# Nanobody substitutions against a Tissierellia sigma-70 region 4 protein

A proline at the head of a helix is the landmark of this site. The target is an RNA polymerase sigma-70 region 4 domain-containing protein from Tissierellia, and the binder is a nanobody (VHH).

Target sequence: MGDIKQELKNIKYLDFKINSSIEELERLKSYQDLLKGIDYTKDKVQSSNKFDISDTIIKIVDLELQISKDINTLIKKKNELKFQIAILEPTMYQILYLRYFKYLSWSEISSQIYYSEGYVKKLHCIALEILRKEVTKSR

Starting nanobody: QWQLVESGGGLVQAGGSLRLSCTASGFTVSNYVMGWYRQTAGNEREWVAFIWNNGYTNYADSVKGRFTISRDNAKNTVYLQMNSLKPEDTAVYYCAALNFDTGVLSWGQGTPVTVSS

Folding the sequences together gives this model.
């Protein structure tokens, strides 16, 4: 509950979930387009495909609502975490931002901010320890 | 157009004082987390002092009680008052600005400070 590192890691998980949901939405819309081409006046095809059309519409609507809700959640969680990590000096703040909100690798962070990868990892460890102590004490 | 320009560096004897200035153009310093880093040869830049948007300040342990960061919003300038200077404070001092919302940290050109014994 107060594990700031896990909360930071969950940002990427939620972003992955949203992307997976968008991929499924694209699949369902492609299937919906296929079903639109079917002539529903023909007896043998009608009942099974009408259930598929109705089921597919419901799934699309539900998934669109879920995606919208999850995007709003992601935005709110990122903002909350930004304020929680604001106690850090700016380089540590920058490292956490790039790592957990931009999903950069250690080498990408090192290249972008011009510190060695070893130093970036050192500052990352120090940053998380500061946050762990401050979150625990603030309770 | 976006610039941070440091001034006030130089040679000073141990125990002396210097005041560094960092004037911003192209943005408003009160909208950023502003601060100072320093770098000695062969080492990474290390943080010295920062002033947050709301005026909260923080200092590295090695400079607490000796250095004071301040901000003059009318002049769009951030200052570092360095007192009781030690030879260990010899470094190139850099002004820095952090955009809190994007995580981008930007740098000035640096101003050298030499503290002689």
């Amino acid at each position: 509950m107060g594990d700031i590192k896990q909360e930071l890691k969950n940002i990427k998980y939620l972003d992955f979930k949203i992307n997976s949901s968008i991929e499924e939405l694209e699949r369902l819309k492609s299937y919906q387009d296929l079903l639109k081409g079917i002539d529903y006046t023909k007896d043998k095809v009608q009942s099974s495909n009408k259930f598929d059309i109705s089921d597919t519409i419901i799934k699309i609507v539900d998934l669109e609502l879920q995606i919208s809700k999850d995007i709003n959640t992601l935005i709110k969680k990122k903002n909350e975490l930004k304020f929680q990590i604001a106690i850090l000096e700016p380089t540590m703040y920058q490292i956490l931002y790039l790592r957990y909100f931009k999903y950069l690798s250690w080498s990408e962070i090192s290249s972008q901010i011009y510190y060695s990868e070893g130093y970036v990892k050192k500052l990352h460890c120090i940053a998380l320890e500061i946050l762990r102590k401050e979150v625990t004490k603030s309770r | 157009q976006w610039q941070l320009v440091e001034s006030g560096g130089g040679l000073v004897q141990a125990g002396g004082s210097l005041r560094l200035s960092c004037t911003a153009s192209g943005f408003t310093v009160s909208n950023y987390v502003m601060g100072w880093y320093r770098q000695t040869a062969g080492n990474e830049r290390e943080w010295v002092a920062f002033i947050w948007n709301n005026g909260y300040t923080n200092y590295a342990d090695s400079v607490k009680g000796r250095f004071t960061i301040s901000r003059d919003n009318a002049k769009n300038t951030v200052y570092l008052q360095m007192n009781s200077l030690k030879p260990e404070d010899t470094a190139v001092y850099y002004c820095a600005a952090l955009n809190f919302d994007t995580g981008v940290l930007s740098w000035g050109q640096g101003t050298p400070v030499t503290v002689s014994s």

Every structure here is a computer model, and every effect on binding is predicted from those models rather than measured. Numbering runs sequentially along each chain, with no antibody scheme. All substitutions are in the binder. Each variant is compared with the parent sequence, meaning the best design so far, and its substitutions are carried forward only if it ranks higher.

## Around the CDR loops

The binder with Phe100→Leu, in CDR3, is predicted to bind less avidly than the parent sequence. Leucine stays hydrophobic but gives up the aromatic ring. Neither the starting nanobody nor this variant docks reliably, so contacts cannot explain the difference.

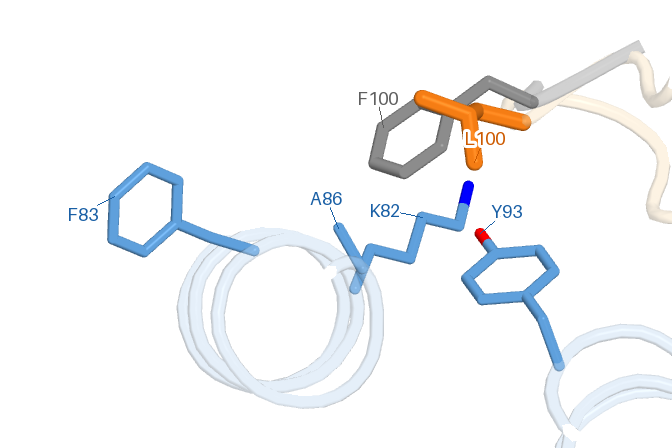
Phe100→Leu, with the old side chain in gray, the new one in orange, and target Lys82, Phe83, Ala86 and Tyr93 in blue. These views use one predicted model apiece and draw its polar contacts as dashes; the description keeps to bonds found in a majority of the models.

In silico, combining Val33→Leu in CDR1, Phe50→Val in CDR2 and Thr102→Phe in CDR3 should lower affinity. Two side chains grow and one shrinks, but the docking remains uncertain and the loss cannot be assigned to any one of them.

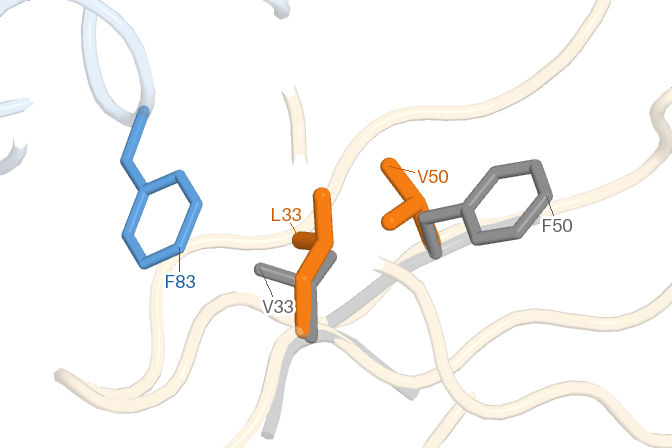
Phe50→Val and Val33→Leu with target Phe83, the old binder overlaid on the new pose.

For Leu98→Arg in CDR3, the predicted call is reduced binding. A charge may be unwelcome in place of this hydrophobic side chain, though there is no dependable pose to check that against.

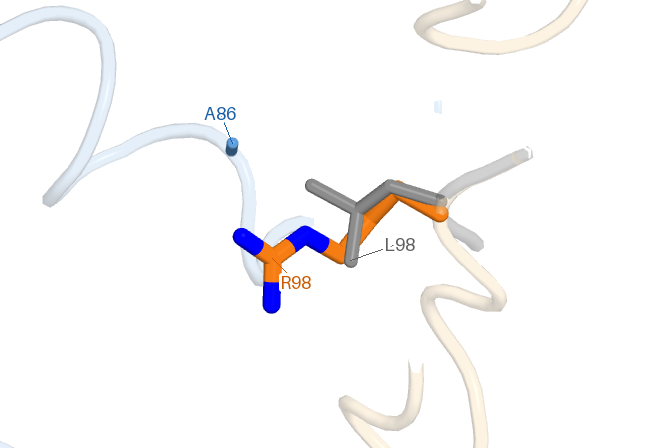
Leu98→Arg with target Ala86, the old binder overlaid on the new pose.

Once Leu98→Met is made, the modelled interaction is undermined. Methionine is nonpolar too, so leucine's branched shape may matter, but the binding geometry is again unresolved.

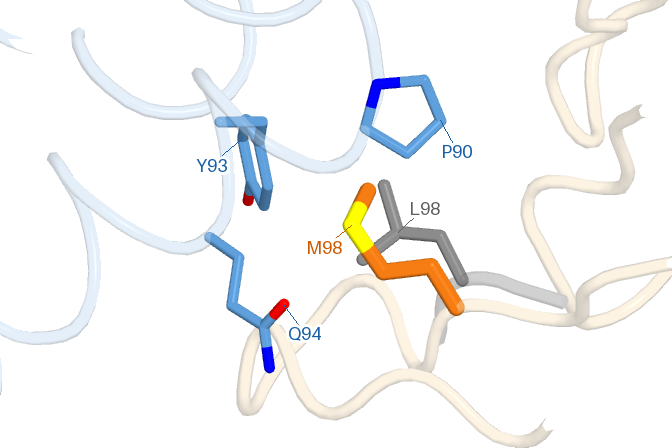
Leu98→Met with target Pro90, Tyr93 and Gln94.

The expected effect on affinity of Gly103→Tyr, in CDR3, is detrimental. A large ring replaces the most flexible residue, which could restrict the loop. Neither version yields trustworthy contacts.

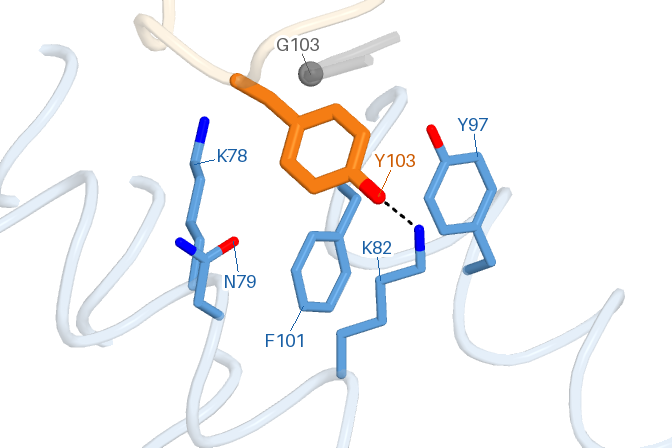
Gly103→Tyr with target Lys78, Asn79, Lys82, Tyr97 and Phe101, the old binder overlaid on the new pose.

As far as predicted binding goes, Asn53→Arg in CDR2 is beneficial, and this variant becomes the parent sequence. The nanobody now settles into a credible pose, which it lacked before. Yet the long, positively charged Arg53 only grazes target Phe83, so its own contacts do little to explain the gain.

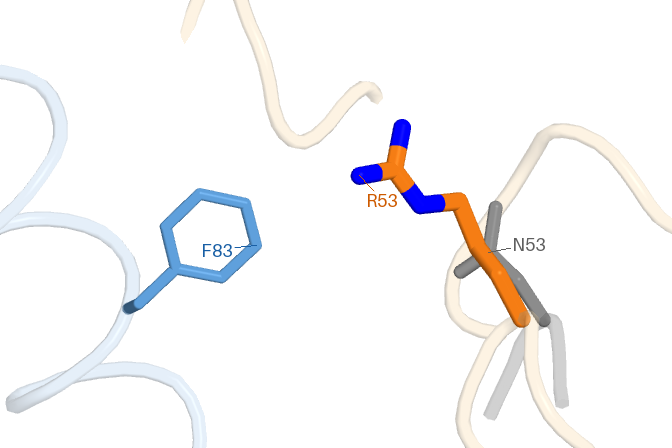
Asn53→Arg with target Phe83.

## CDR2 and CDR3 against target Ala86 to Gln94

The binder with Phe50→Ile, Leu98→Met and Gly103→Lys is expected to bind far less avidly than the parent sequence. In the parent, Phe50 rests against target Leu88, Glu89 and Pro90, and Leu98 against target Pro90 and Tyr93. The Gly103 backbone hydrogen-bonds to target Gln94.

The variant no longer docks convincingly. Reshaping two hydrophobic contacts with the proline while adding a long, charged side chain nearby could account for that, but the three effects cannot be separated.

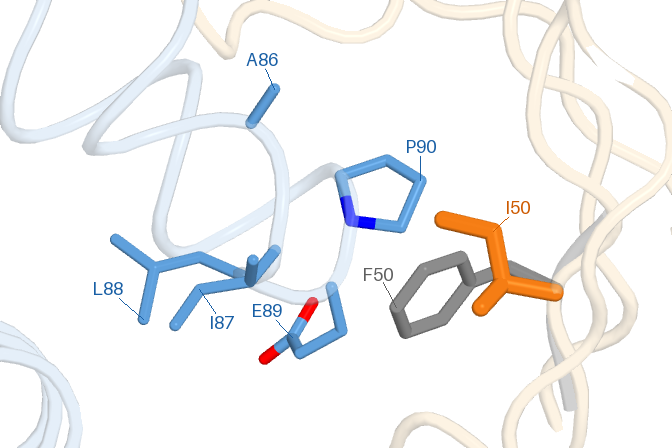
Phe50→Ile with target Ala86 through Pro90, the variant superimposed on the earlier pose.

In silico, Val104→Ser in CDR3 should lower affinity. Both side chains make only glancing contact with target Gln94, so the contacts leave this unexplained. Valine's branched side chain may help hold the loop in shape.

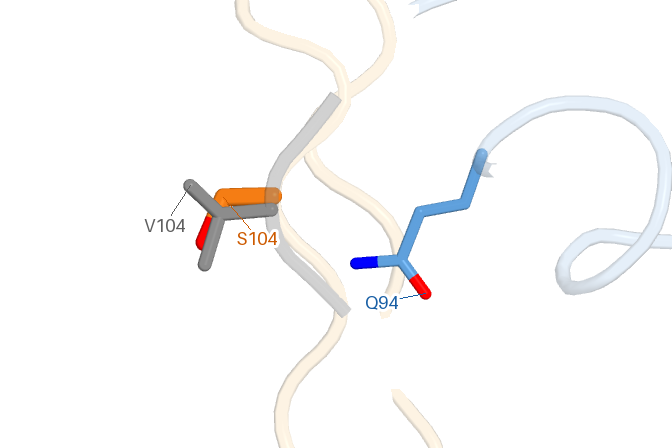
Val104→Ser with target Gln94.

For Trp52→Leu in CDR2, the predicted call is enhanced binding, and Leu52 joins Arg53 in the parent sequence. Tryptophan lies against target Ala86 and Ile87 and hydrogen-bonds to the Ala86 backbone, whereas leucine just brushes Ala86. Meanwhile, binder Phe50 gains packing against target Ile87.

One reading is that removing the bulky indole lets Phe50 seat more fully. A residue can give up contacts, even a hydrogen bond, while the predicted interface as a whole improves.

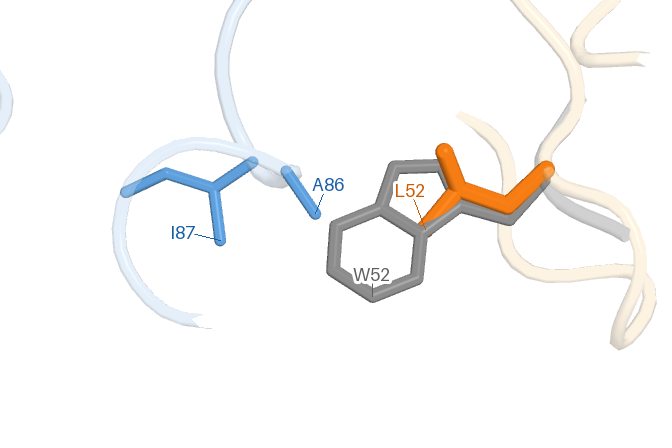
Trp52→Leu with target Ala86 and Ile87.

## The target helix from Pro90 to Tyr97

Once Gly103→Ala is made, the modelled interaction is severely undermined. Glycine's backbone hydrogen-bonds to target Gln94, and with just one added methyl group the nanobody has no reliable placement. Probably there is no room for a side chain, or the loop needs backbone angles that only glycine adopts easily. Either would also fit the tyrosine and lysine variants.

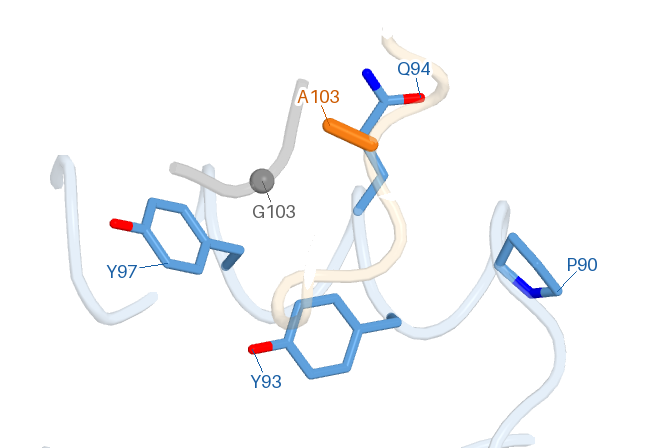
Gly103→Ala with target Pro90, Tyr93, Gln94 and Tyr97, the variant superimposed on the earlier pose.

The expected effect on affinity of Leu105→Lys, in CDR3, is strongly detrimental. Leucine nestles against target Pro90, Thr91 and Gln94, while the lysine variant loses its defined pose. Burying a charged amine against these uncharged residues would likely cost hydration with no salt bridge in return.

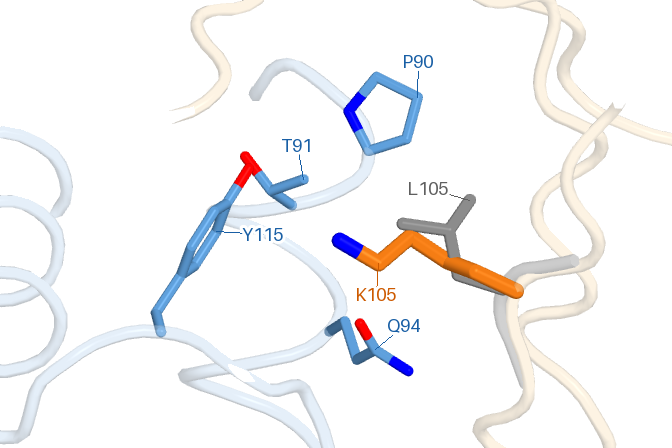
Leu105→Lys with target Pro90, Thr91, Gln94 and Tyr115, the variant superimposed on the earlier pose.

As far as predicted binding goes, Leu105→Ile is about neutral, so the parent sequence keeps leucine. Isoleucine covers the same target residues, and binder framework Tyr37 gains a hydrogen bond to target Thr91 without a clear net benefit. Set beside lysine, this suggests that hydrophobic character matters more here than where the side chain branches.

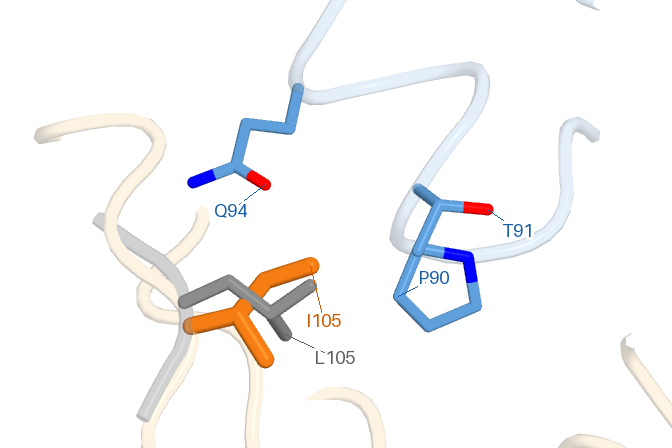
Leu105→Ile with target Pro90, Thr91 and Gln94.

The binder with Phe50→Leu, Leu98→Lys and Val104→Leu is predicted to bind far less avidly than the parent sequence. Beforehand, Phe50 spans target Ile87 through Pro90, Leu98 meets target Pro90 and Tyr93, and Val104 skims target Gln94. Afterward, no convincing pose remains. Losing the broad ring and placing a charge beside the proline are both plausible causes, though neither is isolated.

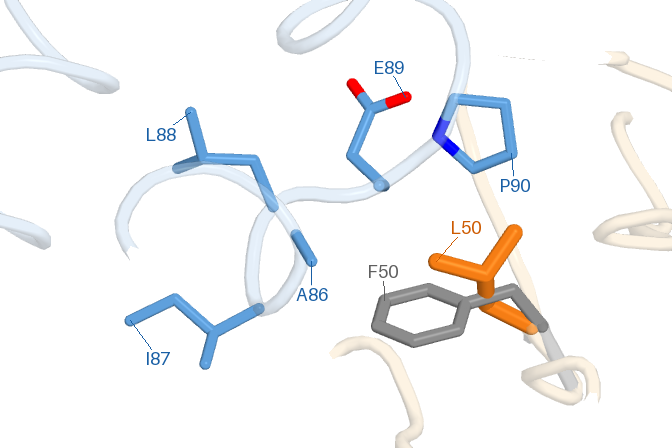
Phe50→Leu with target Ala86 through Pro90, the variant superimposed on the earlier pose.

In silico, Thr102→Phe on its own should lower affinity sharply. Threonine makes only light contact with target Tyr97, yet phenylalanine leaves the docking uncertain. Light contact need not mean spare room: a large nonpolar ring may crowd the target or distort CDR3.

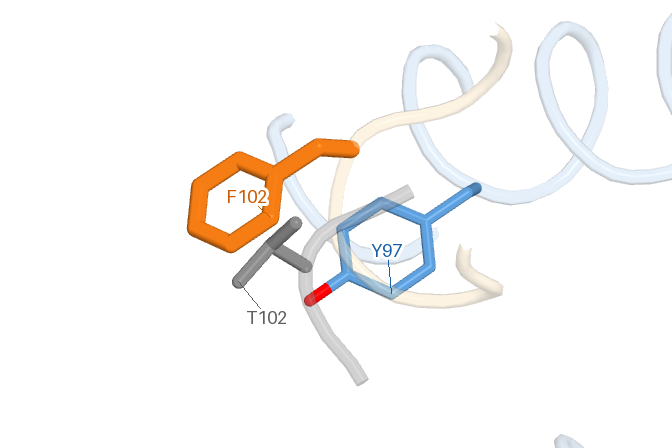
Thr102→Phe with target Tyr97, the variant superimposed on the earlier pose.

## The CDR2 rim and the middle of CDR3

For Arg53→Ile and Tyr56→Arg in CDR2, together with Phe100→Leu in CDR3, the predicted call is enhanced binding. All three enter the parent sequence. Positions 53 and 56 have no persistent target contact before or after.

Phe100 lies against target Lys82, Phe83, Ala86 and Tyr93. The smaller Leu100 keeps the packing with Ala86 and Tyr93, along with the backbone hydrogen bond to Tyr93. Elsewhere, the backbone of binder Asp101 gains a hydrogen bond to target Lys82, while binder Gly103 loses its bond to target Gln94.

This pattern suggests that CDR3 reseats, but no single substitution can take the credit. Phe100→Leu alone ranks lower in the starting nanobody, so either its effect depends on the surrounding sequence or its companions outweigh it.

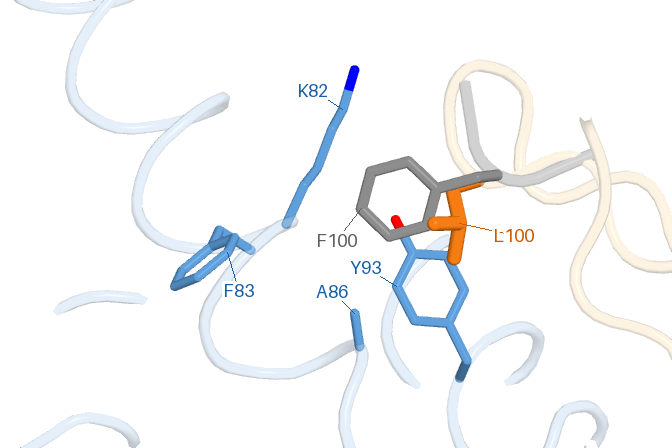
Phe100→Leu with target Lys82, Phe83, Ala86 and Tyr93.

Once Thr102→Phe is made in this new parent sequence, the modelled interaction is badly undermined. Threonine still only grazes target Tyr97, and the phenylalanine variant again fails to dock reliably. The same result in both backgrounds suggests a local intolerance of the ring.

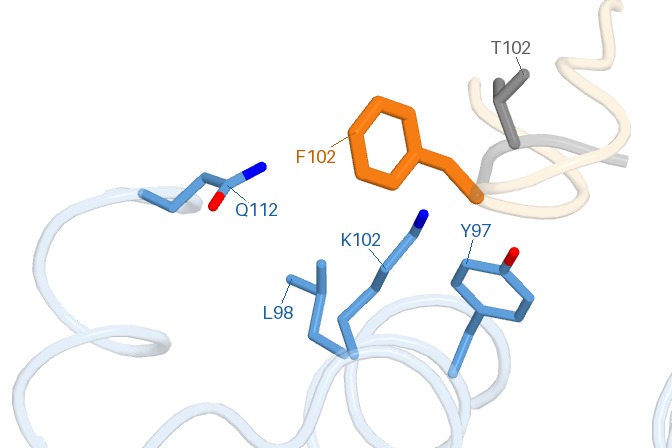
Thr102→Phe with the target's Tyr97, Leu98, Lys102 and Gln112.

The expected effect on affinity of Gly103→Phe is strongly detrimental. Glycine sits lightly against target Tyr93, Gln94 and Tyr97, and with phenylalanine the complex has no dependable geometry. This parent already lacks the hydrogen bond from Gly103 to target Gln94, so glycine's value more likely lies in its size or backbone freedom.

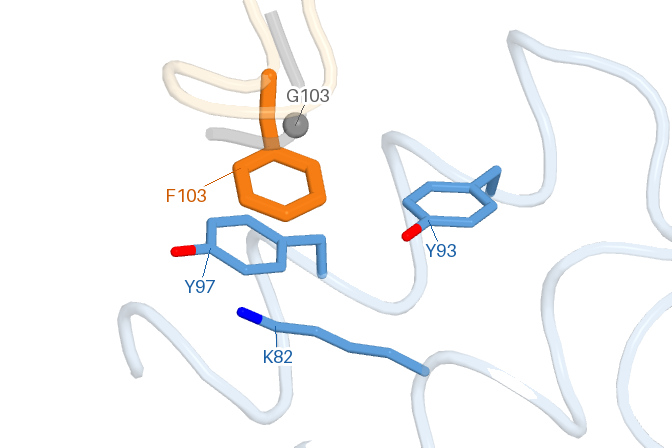
Gly103→Phe with target Lys82, Tyr93 and Tyr97.

## The whole interface

Top-ranked nanobody: QWQLVESGGGLVQAGGSLRLSCTASGFTVSNYVMGWYRQTAGNEREWVAFILINGRTNYADSVKGRFTISRDNAKNTVYLQMNSLKPEDTAVYYCAALNLDTGVLSWGQGTPVTVSS

This design differs from the start by Trp52→Leu, Asn53→Ile, Tyr56→Arg and Phe100→Leu. It is predicted to bind far better than the start, although confidence in the modelled interface is only moderate.

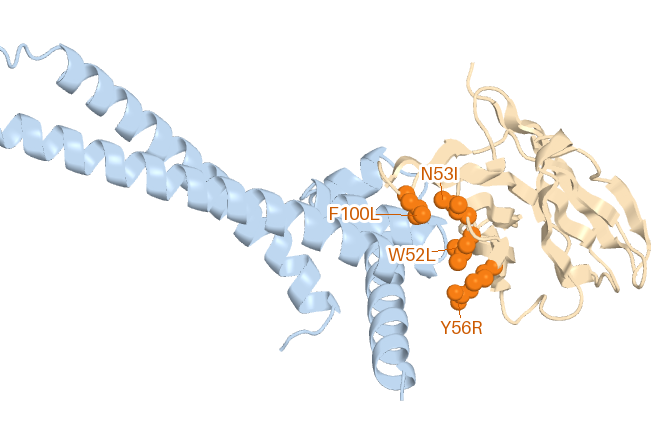
The whole final complex, with the target in pale blue, the binder in pale orange and the side chains that differ from the start as orange spheres.

The predictions favor a hydrophobic collar around target Pro90, formed by binder Phe50, Leu98 and Leu105. Leucine is preferred over methionine or arginine at 98, and either leucine or isoleucine serves at 105. The aromatic ring at 50 looks worth keeping, although its replacements appear only in combinations.

The framework extends this surface, though no variant tests it. Binder Tyr37 lies against target Pro90 and Thr91, hydrogen-bonding to Glu89 and the Thr91 backbone. Binder Trp47 meets target Glu89, and binder Trp107 meets target Thr91 and Tyr114. Binder Glu44 and Arg45 add packing and hydrogen bonds across the patch of target Tyr114, Tyr115, Ser116 and Tyr119.

The middle of CDR3 makes its hydrogen bonds through the backbone, from Leu100 to target Tyr93 and from Asp101 to target Lys82 and Tyr97. Beside these, the models favor threonine at 102, glycine at 103 and valine at 104. In CDR2 they prefer leucine to tryptophan at 52, while Ile53, Arg56 and Leu100 are supported only as a set. The predictions argue against a positive charge at 98 or 105, a bulky ring at 102, and even a small side chain at 103.